# Designing a minibinder for a tRNA-binding domain

The target is a tRNA-binding domain-containing protein from Saprolegniaceae, and the sequence here may be just one domain of it.

Target sequence: MLRSMLRPRGLVRLCSTIAAPKPARLPGVVVGEVLQVTGHPQAERLHVCQVAVGPEVDPVQIICGAPNVREGLKVPVATIGTRLTLRVPNPEDANALVDKVLKIKKSKLRGEVSQGMICSEEELGLAESSDGIMELDLDATVGTAIADYLAARNL

The site spans strands, loops and a little helix. It includes basic residues (R45, K105, R110), acidic ones (E122, E123, D131) and nonpolar ones (L46, V88, P89, M117).

The binder has 64 residues and three helices.

Starting sequence: QPYEGFSLDELSEILIDEMEKVGDSYKEAWRYYKLLEVEPEDEERREELKEIFRIRIEELEAAQ

Computed backbone of the complex, before any changes:
């Protein structure tokens, strides 16, 4: 079967030149834009962010502890109910991390509501670790599915 | 044990306090900030998160 399905080399090269489509990934993660950042009134290392997540959608408030969050950034936003694979400490082996699928919730951190998560490259499966949230190209369109953003850039 | 019986919400508040005391270790704190925003889907997941938070709180307390 697989051997009889090999395409002519020209056709295979066309498919190889265009990265093979990956299954839709990271459903619920979209391109957002950080519109406003203020210090959290009750937690100095947290920031209260107003984040655009789509056209004709009111901005959502997101609490972010990343050192690089700032107004004007384009960022990946996991919306409420999005499932992400997060690397979490293994309680039985402090030197190990394990992957767990966890669901993003509406949360309240020190009295401020968070309606999503601004993601790093780690949460998108692009890196083993990250120094902060992922900064997307500034020409990215708010509300675009992150899978489409990544595919257009061969990520 | 100092944090036995605490709820996930109570542990989350304590964890935020301890991470703020440690200073500029954002890279290490980043992982835990993310875990503050997830919904445990069942009791087993909830107990896992509580244990992860308790261990981290104790680590941060010991580092001070």
């Amino acid at each position: 079967m697989l051997r009889s399905m090999l395409r002519p080399r020209g056709l295979v090269r066309l498919c190889s030149t265009i990265a093979a489509p990956k299954p839709a990934r990271l459903p619920g993660v979209v391109v957002g834009e950080v519109l406003q950042v203020t210090g959290h009134p009750q937690a100095e290392r947290l920031h209260v962010c107003q984040v655009a997540v789509g056209p004709e959608v009111d901005p959502v408030q997101i609490i972010c502890g990343a050192p690089n969050v700032r107004e004007g950034l384009k960022v990946p936003v996991a919306t409420i109910g999005t499932r992400l694979t997060l690397r979490v400490p293994n309680p039985e082996d402090a030197n190990a991390l394990v992957d767990k699928v966890l669901k993003i919730k509406k949360s309240k951190l020190r009295g401020e509501v968070s309606q999503g998560m601004i993601c790093s490259e780690e949460e998108l499966g692009l890196a083993e670790s990250s120094d902060g949230i992922m900064e997307l190209d500034l020409d990215a369109t708010v509300g675009t599915a992150i899978a489409d953003y990544l595919a257009a850039r061969n990520l | 044990q100092p944090y036995e019986g605490f709820s996930l919400d109570e542990l989350s508040e304590i964890l935020i306090d301890e991470m703020e005391k440690v200073g500029d270790s954002y890279k290490e704190a980043w992982r835990y900030y993310k875990l503050l925003e997830v919904e445990p889907e069942d009791e087993e997941r909830r107990e896992e998160l509580k244990e992860i938070f308790r261990i981290r709180i104790e680590e941060l307390e010991a580092a001070q």

Structures and outcomes alike are computed, and none is confirmed by experiment. Each candidate is made from, and compared with, the best design so far, called the reference. Substitutions are always in the binder.

## E13→R/E20→D

Problem: Is E13→R/E20→D worth making?

Solution: Probably not; binding is predicted to fall sharply. In the reference's first helix, E13 forms a salt bridge with target R110, and E20 hydrogen-bonds to the backbone of target E44 and R45. The candidate cannot be placed reliably. Repulsion between the new arginine and target R110 is a plausible cause.

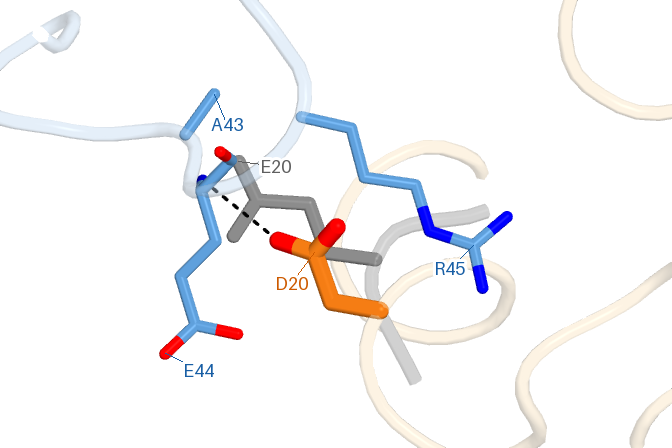
E20→D beside target A43, E44 and R45, with the old side chain gray, the new one orange and target residues blue. Dashes in these pictures mark polar contacts in a single prediction; some don't hold up in repeat predictions, and the text doesn't count them.

## Y26→R/K34→M

Problem: Does the Y26→R/K34→M candidate bind less or more avidly than the reference?

Solution: Less avidly, by prediction. In the second helix, arginine keeps Y26's contact with target P67 but loses target R45. Methionine at 34 adds packing against target L86 but gives up a salt bridge to target E123. Either change may match the local charges less well.

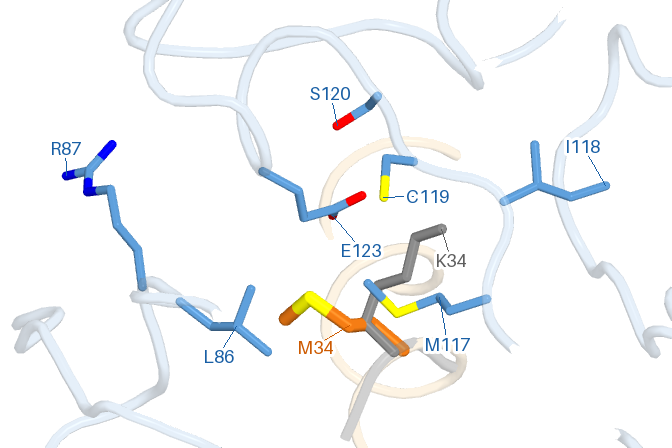
K34→M with target residues including L86, M117 and E123.

## I16→V/E41→Q

Problem: Briefly, what does I16→V/E41→Q do to binding?

Solution: It is predicted to impair it. The shorter valine no longer rests against target R110, and neutral glutamine loses the loop's salt bridge to target R83. Binder E20 also slips from target A43 and E44, so the cost may be spread over several positions.

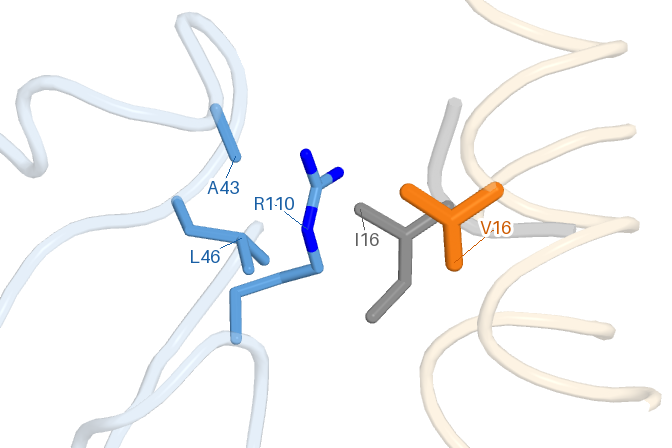
I16→V near target A43, L46 and R110.

## Y32→R/I55→E

Problem: Would Y32→R/I55→E be worthwhile?

Solution: Probably not; a large drop in binding is expected. In the reference, Y32 in the second helix lies against target P89, and I55 in the third against target P91. Charged replacements may cover these proline rings poorly, though no dependable complex emerges to show it.

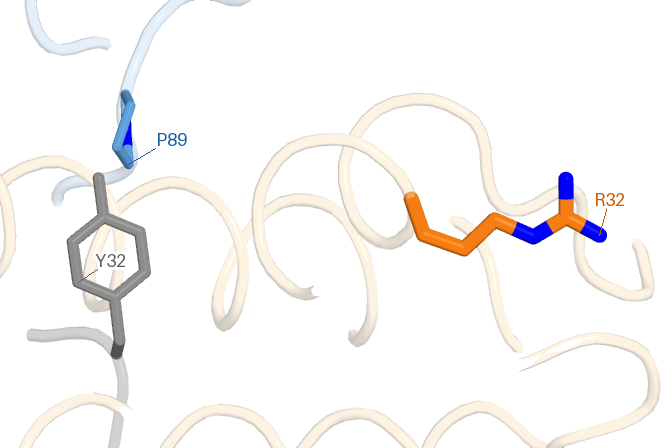
Y32→R near target P89, with the candidate laid onto the reference's pose.

## M19→D/Y33→M

Problem: Is the target held less or more avidly with M19→D/Y33→M?

Solution: Far less avidly, as modelled. Binder M19 only grazes target R45, while Y33 sits against target L46 and G65. The candidate's placement is uncertain. Losing the aromatic ring could be responsible, as could adding a charge to the first helix.

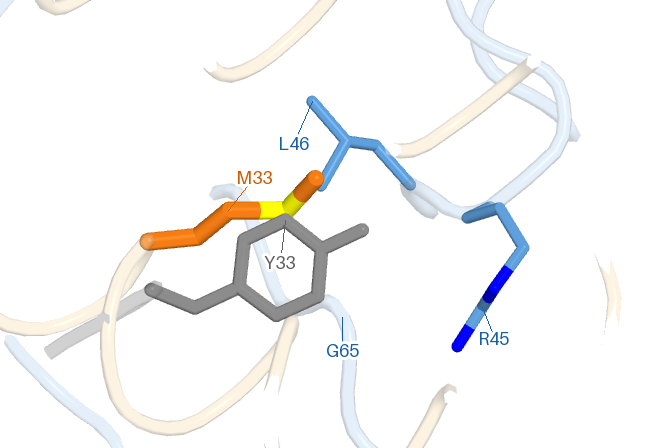
Y33→M beside target R45, L46 and G65.

## W30→A/E37→S

Problem: In short, how does W30→A/E37→S affect binding?

Solution: It greatly improves predicted binding, and this candidate becomes the reference. Alanine gives up W30's packing against target G65, A66, S120, G132 and I133. In the loop, serine loses E37's hydrogen bond to target S114 but keeps the backbone bond to target K105.

Meanwhile, binder Y26 shifts from target R45 onto D131 and G132, and binder E13 gains a hydrogen bond to the backbone of target R110. Smaller side chains may let the binder settle better, though neither substitution can be credited alone.

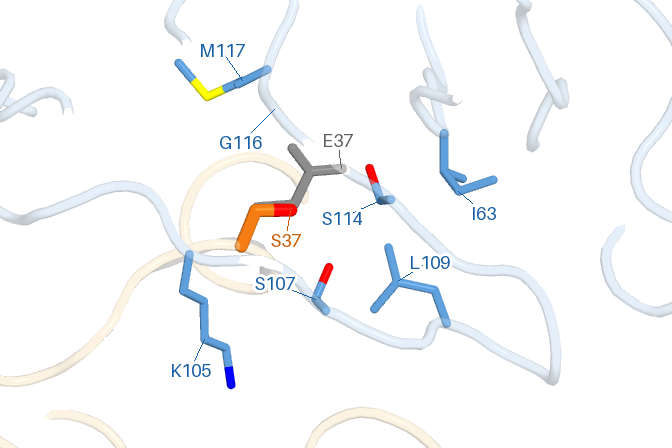
E37→S with target residues including K105, S114 and M117.

## E13→Y/D17→W

Problem: Is there a case for E13→Y/D17→W?

Solution: Probably not; computed binding falls steeply. Both original acids form salt bridges with target R110, which uncharged aromatic rings cannot do. That loss may be why the candidate finds no convincing position.

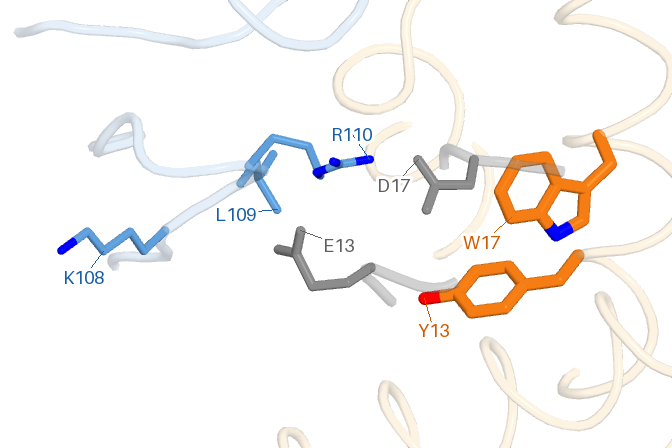
E13→Y/D17→W near target K108, L109 and R110, with the candidate laid onto the reference's pose.

## E13→D/I55→K

Problem: Does E13→D/I55→K make the design bind less or more avidly?

Solution: More avidly, the prediction says, and both substitutions enter the reference. Aspartate loses the salt bridge to target R110 but keeps the packing and the bond to its backbone, while binder D17 now also lies against that arginine. Lysine trades packing on target P91 for a hydrogen bond to its backbone. The gain could come from either site.

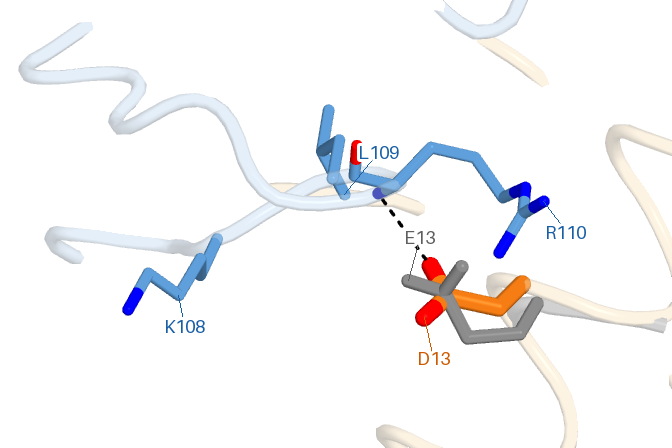
E13→D beside target K108, L109 and R110.

## D24→Y/Y26→S

Problem: Briefly, what does D24→Y/Y26→S mean for binding?

Solution: A severe predicted loss. In the reference, loop residue D24 holds target R45 through a salt bridge and a backbone hydrogen bond. Tyrosine there instead touches target G65 and P67. Serine, probably too short to reach, loses Y26's whole footprint on target G65, A66, P67, D131 and G132.

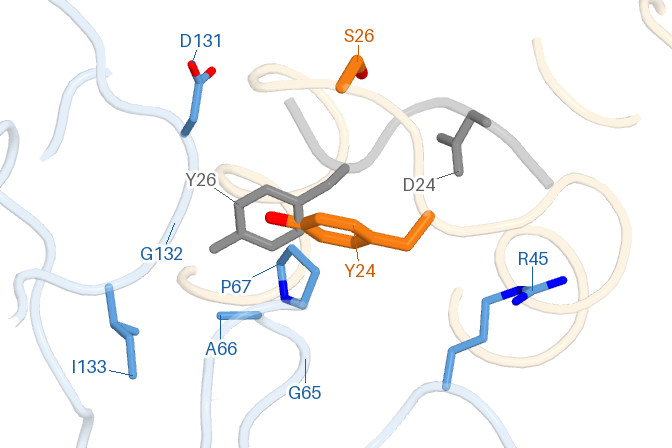
D24→Y/Y26→S with target residues including R45, G65, P67 and D131.

## G23→D/I52→V

Problem: Is G23→D/I52→V worth adopting?

Solution: Probably not; much weaker binding is predicted. Valine loses I52's packing against target P89 and P91. Aspartate makes no lasting contact where G23 just brushed target R45, and the salt bridges from binder D24 and K27 to target R45 and D131 disappear. Replacing a flexible glycine may distort that loop.

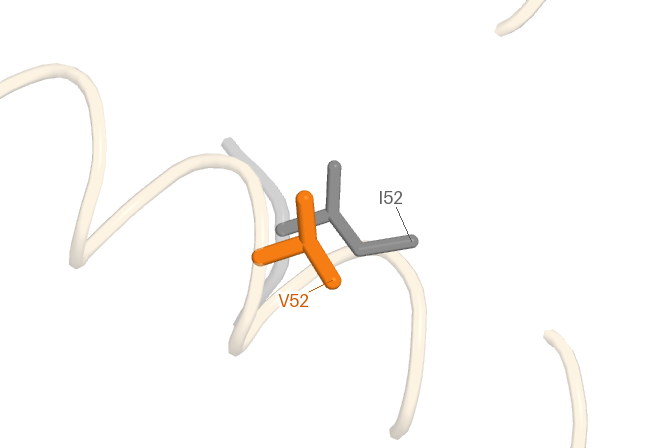
I52→V, with the old binder laid onto the new pose and no target residue close enough to draw.

## D24→A/L35→I

Problem: Does the D24→A/L35→I candidate bind less or more avidly?

Solution: Much less avidly, as computed. Alanine keeps the backbone bond to target R45 but loses the salt bridge, while isoleucine touches target V88 as leucine did. Binder D17, M19 and E39 also lose contacts. Isoleucine's branching near the backbone might shift the second helix, but its effect is not isolated.

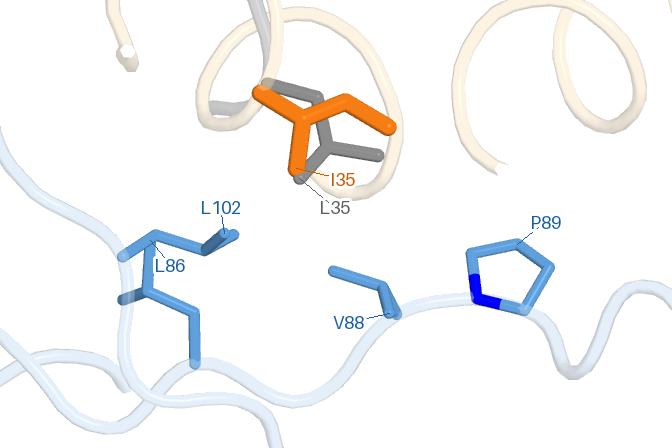
L35→I among target L86, V88, P89 and L102.

## Y32→Q/K55→V

Problem: In brief, how does binding respond to Y32→Q/K55→V?

Solution: It is expected to suffer badly. Glutamine removes the ring lying against target P89, and valine's side chain cannot hydrogen-bond to the backbone of target P91. Aromatic rings pack well on proline, so losing Y32 is a reasonable suspect, although the new arrangement is too uncertain to read.

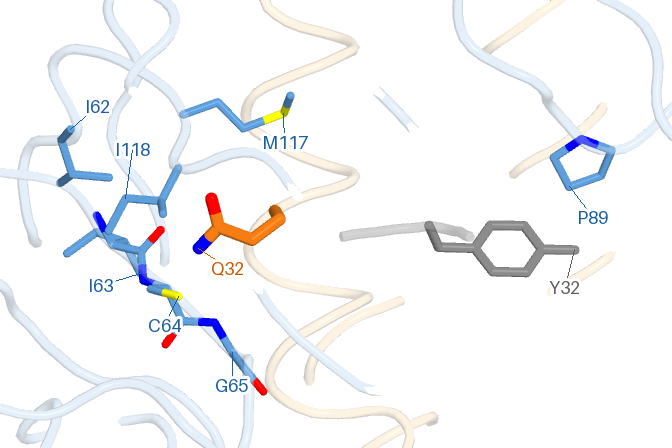
Y32→Q with target residues including G65, P89 and M117, the candidate laid onto the reference's pose.

## E20→D/Y26→E

Problem: Would E20→D/Y26→E pay off?

Solution: Not for binding; little change is expected, so the reference stays. Aspartate still bonds to the backbone of target E44 and R45. Glutamate loses most of Y26's packing, keeping target P67, but forms a salt bridge with target R45 that may compensate.

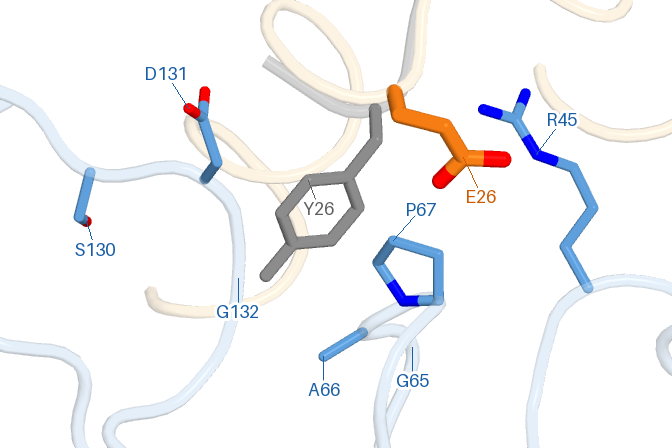
Y26→E with target residues including R45, P67 and D131.

## D17→E/S37→L

Problem: Is binding less or more avid with D17→E/S37→L?

Solution: About equally avid in the prediction, and neither substitution is kept. Glutamate preserves the salt bridge to target R110 without the packing. Leucine retains the backbone bond to target K105 and reaches target M117. The main polar links survive, which may explain the tie.

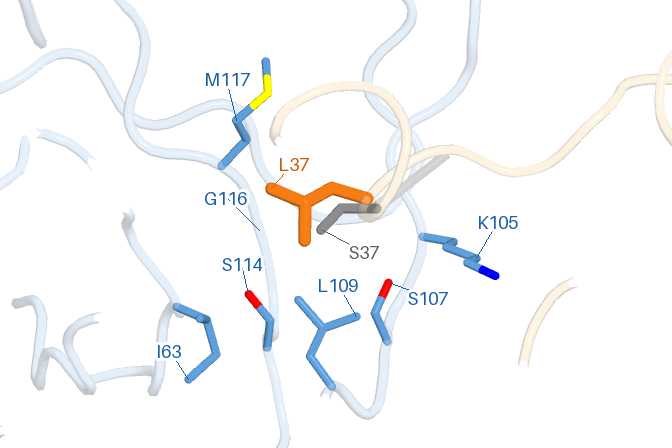
S37→L with target residues including K105, S107 and M117.

## D13→E/D24→V

Problem: Briefly, what is the effect of D13→E/D24→V on binding?

Solution: It impairs modelled binding. Glutamate restores a salt bridge to target R110, but binder D17 stops packing there. Valine keeps the backbone bond to target R45 and loses the charge pairing. The restored bridge apparently does not make up for these losses.

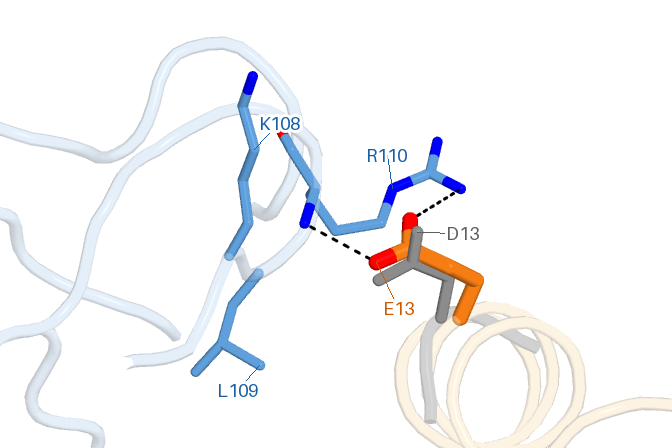
D13→E beside target K108, L109 and R110.

## Y33→F/R56→E

Problem: Is Y33→F/R56→E worth a try?

Solution: Probably not; binding is predicted to drop heavily. Phenylalanine meets target L46 and G65 just as tyrosine does, and position 56 in the third helix has no stable contact before or after. Binder D24 loses its salt bridge to target R45, but the contacts do not explain so large a fall.

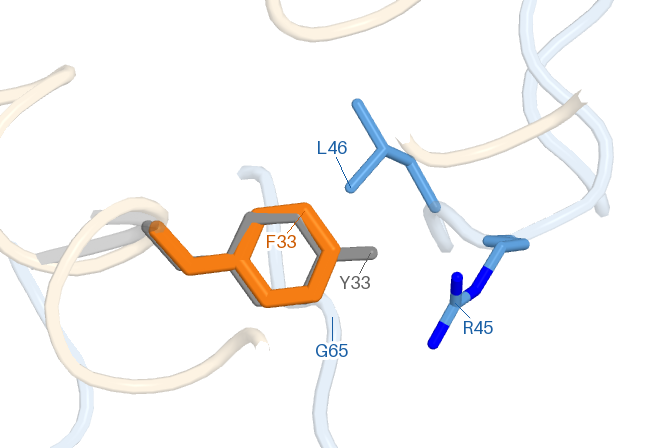
Y33→F beside target R45, L46 and G65.

## D24→V/S37→M

Problem: Does the D24→V/S37→M candidate bind less or more avidly than the reference?

Solution: About as avidly, by prediction, so the reference stands. Valine again forfeits the salt bridge to target R45. Methionine keeps the backbone bond to target K105 and adds packing against target I63 and M117. Either this offsets the loss or the bridge matters little.

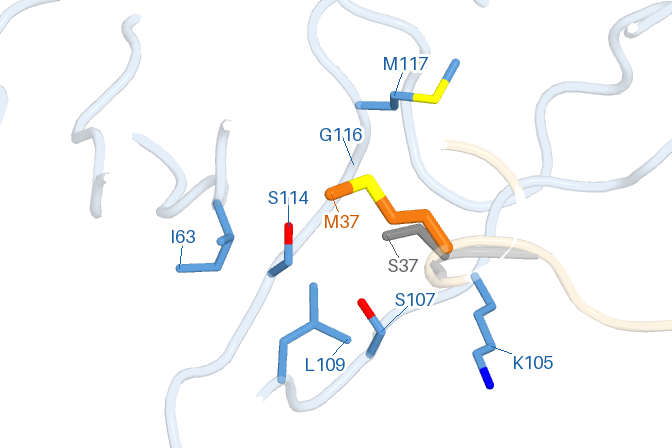
S37→M with target residues including I63, K105 and M117.

## The design with E13→D/W30→A/E37→S/I55→K

The best design overall combines W30→A/E37→S with E13→D/I55→K. Its interface is modelled with confidence, and it is predicted to bind far better than the starting design.

Final sequence: QPYEGFSLDELSDILIDEMEKVGDSYKEAARYYKLLSVEPEDEERREELKEIFRKRIEELEAAQ

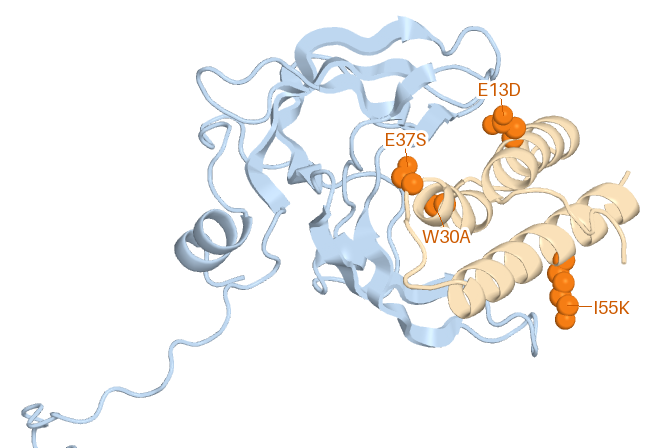
The final complex, with the target pale blue, the binder pale orange and the side chains that differ from the start as orange spheres.

## What this target wants from a binder

Because substitutions come in pairs, preferences at single positions are inferences. The predictions favor acids along the first helix: at 13 (perhaps best as aspartate) and 17 facing target R110, and at 20 facing the backbone of target E44 and R45. Position 26 can be tyrosine for packing or glutamate for pairing with target R45, which binder D24 also engages.

They also favor keeping binder Y32, L35 and I52 against target V88, P89 and P91, with binder K55 bonding to the backbone of that last proline, and binder Y33 against target L46 and G65. Alanine at 30 does well alongside serine at 37. Position 37 bonds through its backbone and also accommodates leucine or methionine.

The predictions disfavor candidates that put basic or aromatic residues in place of the acids facing target R110, remove the rings at 32 or 33, place arginine or serine at 26, or shorten I16 or I52.